Scientist: The target is tRNA threonylcarbamoyladenosine biosynthesis protein TsaE, from Granulicatella.

Target sequence: MTITIQTTSQEETMKIGELLAKGAFSNSTIILSGDLGAGKTTFTKGFALGLDITRVIKSPTYTLIREYTKGRLPLFHMDMYRIEESGGASEIGLEEYFHREGVVMVEWANFIEEELPMNRLIISIEQTSLTTRTITLDAIGEEYEKWLNQFEGWWTNERES

Starting minibinder: MRLSRADREILRFLLRLAGVPDEQVDAVADRELERLLADPRYSDDRDERVELLGRHMYEAYRRLGLPSDHRMTREEDDEMDAAVAAAQ

Colleague: All structures and binding outcomes here are computed predictions, not measurements.

Scientist: What does D77→L, in the binder's fourth helix, do to binding?

Colleague: It greatly weakens predicted binding. D77 forms salt bridges with the target's K58 and R66 and rests against its T63. Leucine leaves no reliably placed complex, probably because this basic patch needs a negative partner.

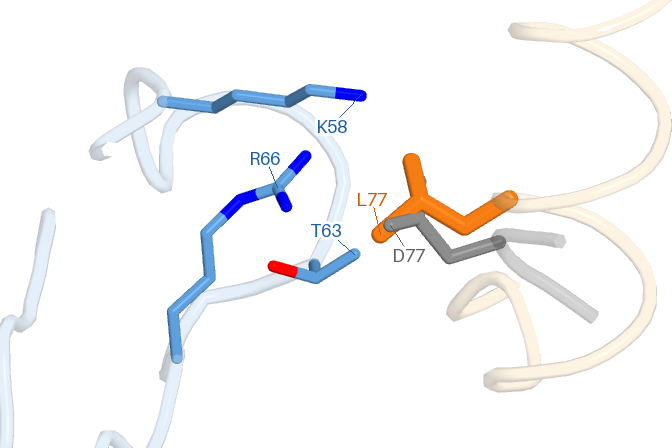
D77→L near target K58, T63 and R66, with the old side chain gray, the new one orange and target residues blue. Here and below, any dashes link polar atoms that lie close in one sampled model; a bond that most other predictions lack is treated as absent in the text.

Scientist: Could the loop mutation D69→K cost the binder some of its grip?

Colleague: Yes, the modelled grip loosens sharply. D69 sits near the target's like-charged E91, so reversing its charge looks attractive. Yet the binder's placement becomes uncertain, and the contacts don't explain why.

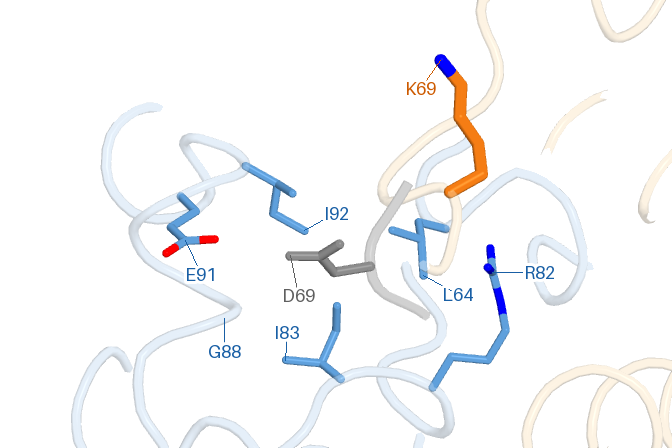
D69→K, laid onto the earlier pose, near target R82, E91 and I92.

Scientist: D77→W: keep or toss?

Colleague: Toss; predicted binding is far worse, with no dependable binding arrangement. Like leucine, tryptophan cannot replace the salt bridges to target K58 and R66, suggesting that hydrophobic bulk is no substitute for charge here.

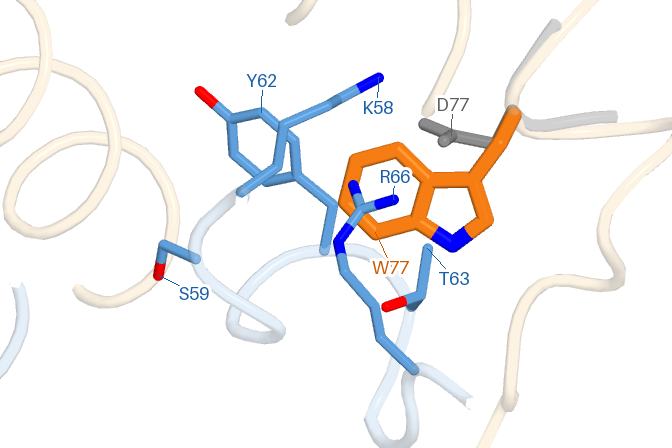
D77→W, laid onto the earlier pose, near target K58, T63 and R66.

Scientist: Would you expect E48→R, in helix 3, to loosen the binder's hold?

Colleague: No, the predicted hold is about the same. Arginine retains the contact with target G37 and adds hydrogen bonds to that residue's backbone and to target Q127. It also approaches the target's positive R133, which may cancel the gain. The starting design remains the running best.

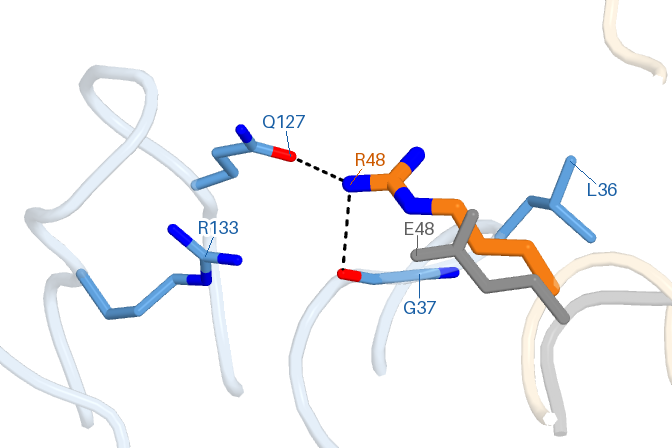
E48→R with target L36, G37, Q127 and R133.

Scientist: What does E51→L, in the same helix, do to binding?

Colleague: It severely weakens computed binding. E51 touches target L36 and pairs with target K40, though the target's acidic D79 and E107 lie close. With leucine, no convincing complex emerges. The salt bridge seems to outweigh any repulsion.

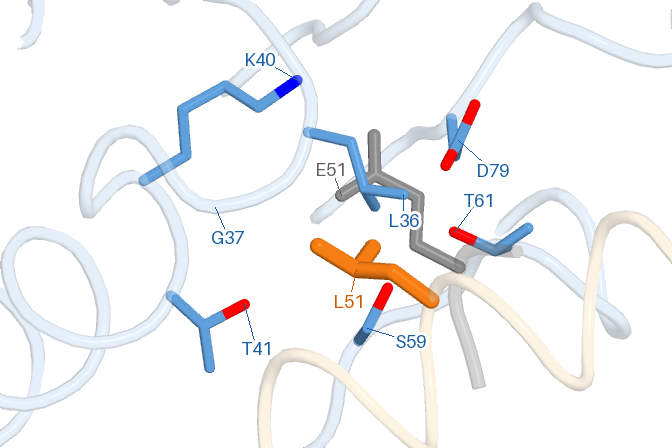
E51→L with target L36, K40 and D79.

Scientist: Could E48→W cost the binder some grip?

Colleague: Yes, the predicted grip loosens. Tryptophan keeps glutamate's contact with target G37 and also reaches target L36, so the contacts offer no clear cause. Since arginine is tolerated, losing the negative charge is unlikely to be the whole reason.

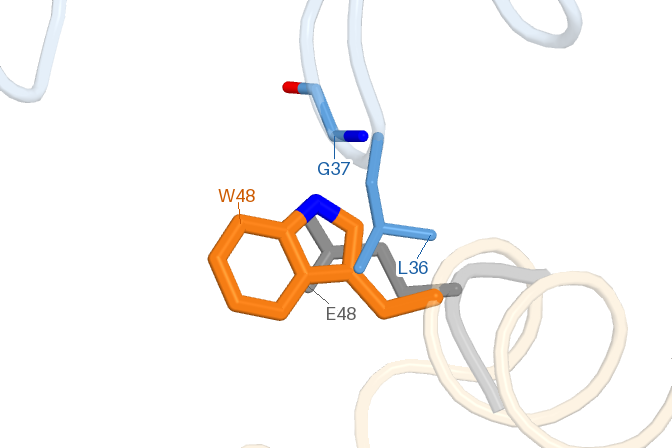
E48→W beside target L36 and G37.

Scientist: L14→A, in helix 1: keep or toss?

Colleague: Toss; modelled binding worsens. L14 lies against the ring of target Y62, while alanine makes no lasting contact, presumably being too short. The salt bridge from binder D77 to target K58 also disappears.

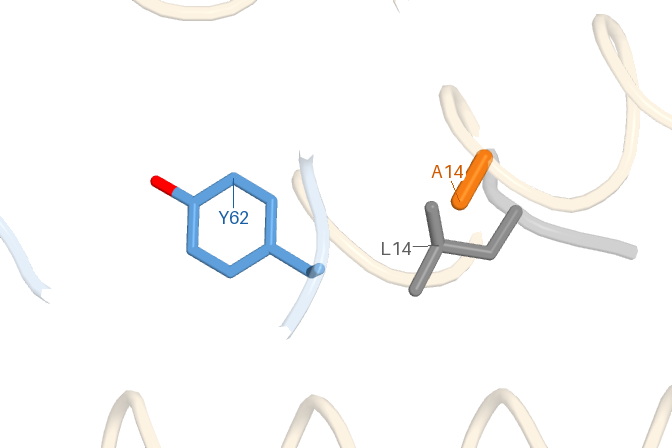
L14→A beside target Y62.

Scientist: Would you expect the loop mutation M72→R to loosen the hold?

Colleague: Yes, the predicted hold is far looser. Methionine nestles against target Y62 and T63, whereas the arginine design cannot be placed with confidence. A charged group probably fits poorly where a flexible, nonpolar side chain meets the ring.

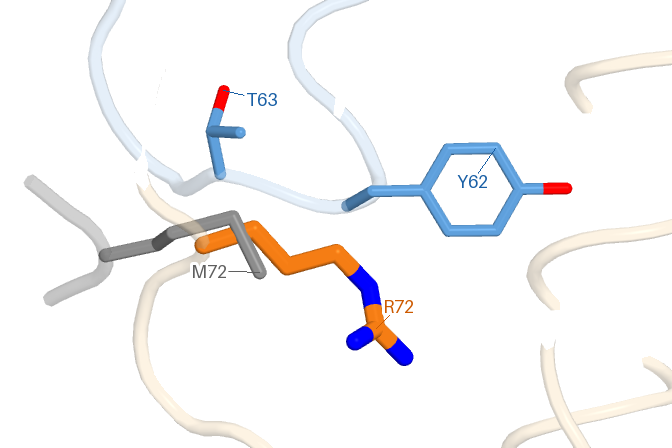
M72→R beside target Y62 and T63.

Scientist: What does Y58→E, in helix 3, do to binding?

Colleague: It weakens predicted binding. Y58 leans on target Y81 and R82. Glutamate could in principle pair with that arginine, but the binding geometry becomes uncertain, suggesting that the broad aromatic surface matters more.

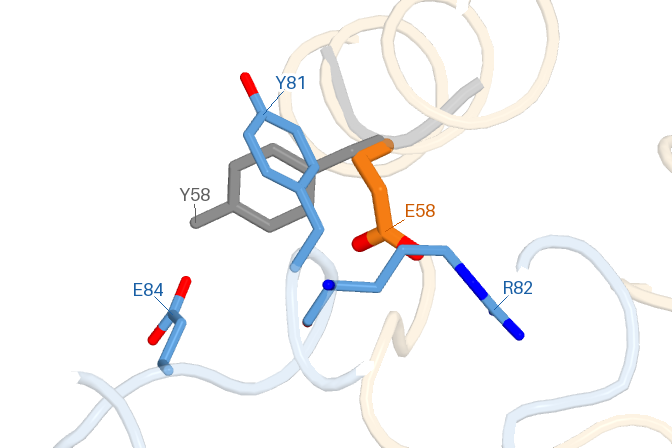
Y58→E, laid onto the earlier pose, near target Y81, R82 and E84.

Scientist: Could L53→V in helix 3, together with R71→I in the following loop, cost some grip?

Colleague: No, the modelled grip tightens. Valine preserves leucine's contact with target Y62. Position 71 gives up a salt bridge to target E67 and a hydrogen bond to target Y97, but extends its packing from the target's I65 to its L64 and I92 as well. Isoleucine plausibly suits that hydrophobic patch, though neither mutation can be credited alone. Both enter the running best.

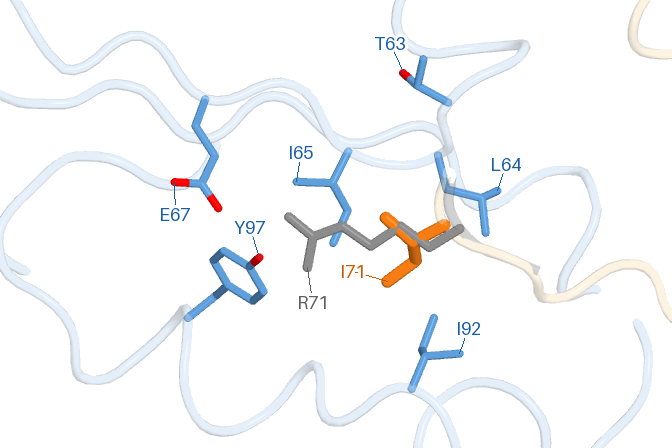
R71→I among target L64, I65, E67, I92 and Y97.

Scientist: E51→W on that design: keep or toss?

Colleague: Toss; computed binding falls steeply. Tryptophan still touches target L36 and reaches target W108, but forfeits the salt bridge to target K40. As with leucine, hydrophobic surface apparently cannot replace the charge.

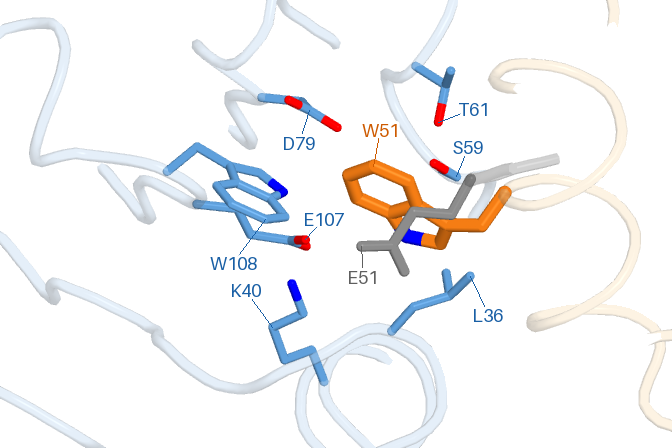
E51→W with target L36, K40 and W108.

Scientist: Would you expect E51→Q plus D81→P, in helix 4, to loosen the hold?

Colleague: Yes, the expected hold loosens greatly, and no trustworthy complex is found. The mutations remove the charges pairing E51 with target K40 and D81 with target K58. Proline may also distort its helix, but their separate effects are unknown.

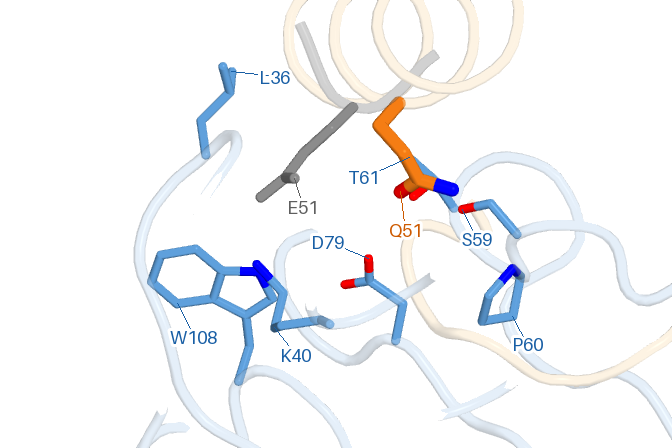
E51→Q, laid onto the earlier pose, near target L36, K40 and W108.

Scientist: What does R55→H, in the binder's helix 3, do to binding?

Colleague: It strengthens predicted binding. Histidine loses arginine's salt bridge to target D35, but keeps the target's L36 and Y81 in contact and adds its W108. A compact ring may fit better among these nonpolar and aromatic neighbours. Meanwhile, binder R41 takes over the pairing with D35, and binder D45 gains a hydrogen bond to target Q10. H55 joins the running best.

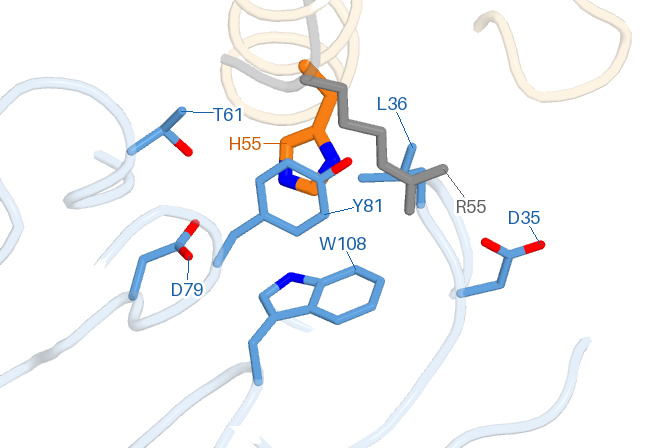
R55→H with target D35, L36, Y81 and W108.

Scientist: Could G54→N, next door, cost the binder some grip?

Colleague: Yes, the predicted grip loosens drastically. Glycine's backbone hydrogen-bonds to target Y62; asparagine instead presses against target T61 and Y62. Binder H55 loses contact with target W108, and binder Y58 loses hydrogen bonds to the target's R82 and T61 backbone. The added side chain probably prevents a close fit.

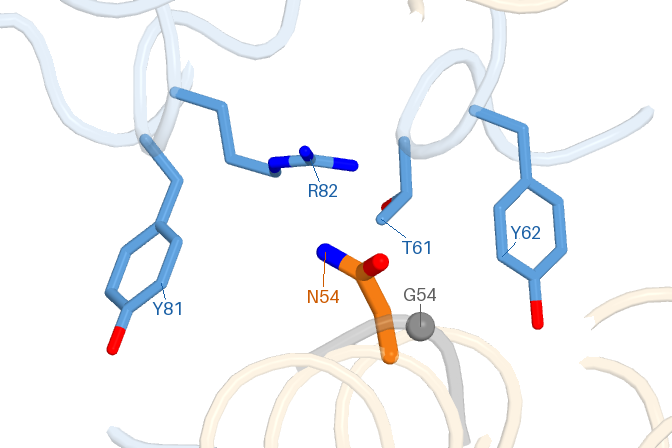
G54→N with target T61, Y62, Y81 and R82.

Scientist: I10→A, in helix 1: keep or toss?

Colleague: Keep; modelled binding improves, making this the running best. I10 only grazes target Y62, and alanine has no consistent target contact. Binder V50 gains contact with target K58, while binder Y58 loses its hydrogen bond to the target's T61 backbone. The binder may settle differently, but the contacts give no clear explanation.

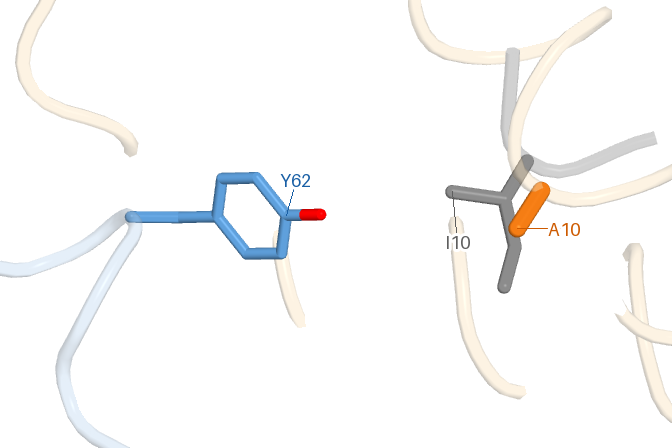
I10→A near target Y62.

Scientist: Which design is best overall?

Colleague: The one carrying I10→A, L53→V, R55→H and R71→I. It is predicted to bind far better than the start, with a confidently modelled interface.

Final sequence: MRLSRADREALRFLLRLAGVPDEQVDAVADRELERLLADPRYSDDRDERVELVGHHMYEAYRRLGLPSDHIMTREEDDEMDAAVAAAQ

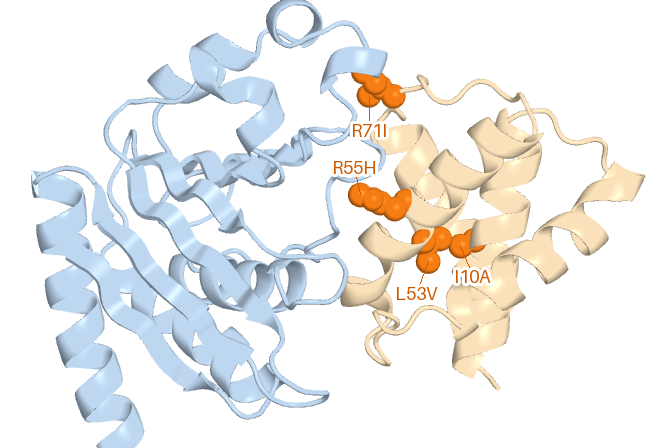
The whole final complex, with the target pale blue, the binder pale orange and side chains that differ from the start as orange spheres.

Scientist: So what does this target want from a binder?

Colleague: The predictions favor acidic side chains facing the target's basic ones: binder E51 against target K40, D77 against target K58 and R66, and probably D81 against that same K58. They favor nonpolar L14 and M72 on the binder around target Y62, with glycine at 54 allowing a close approach. Rings suit binder positions 55 and 58, with histidine against target L36, Y81 and W108, and tyrosine against target R82. Alanine is preferred to isoleucine at 10, and isoleucine at 71, beside target L64, is favored together with valine at 53.

The predictions argue against replacing the binder's acids at 51 or 77 with hydrophobic residues, putting arginine at 72 or glutamate at 58, shrinking 14 or enlarging 54. Lysine at 69 and tryptophan at 48 are also best avoided: an apparent charge match or extra contact does not guarantee better predicted binding.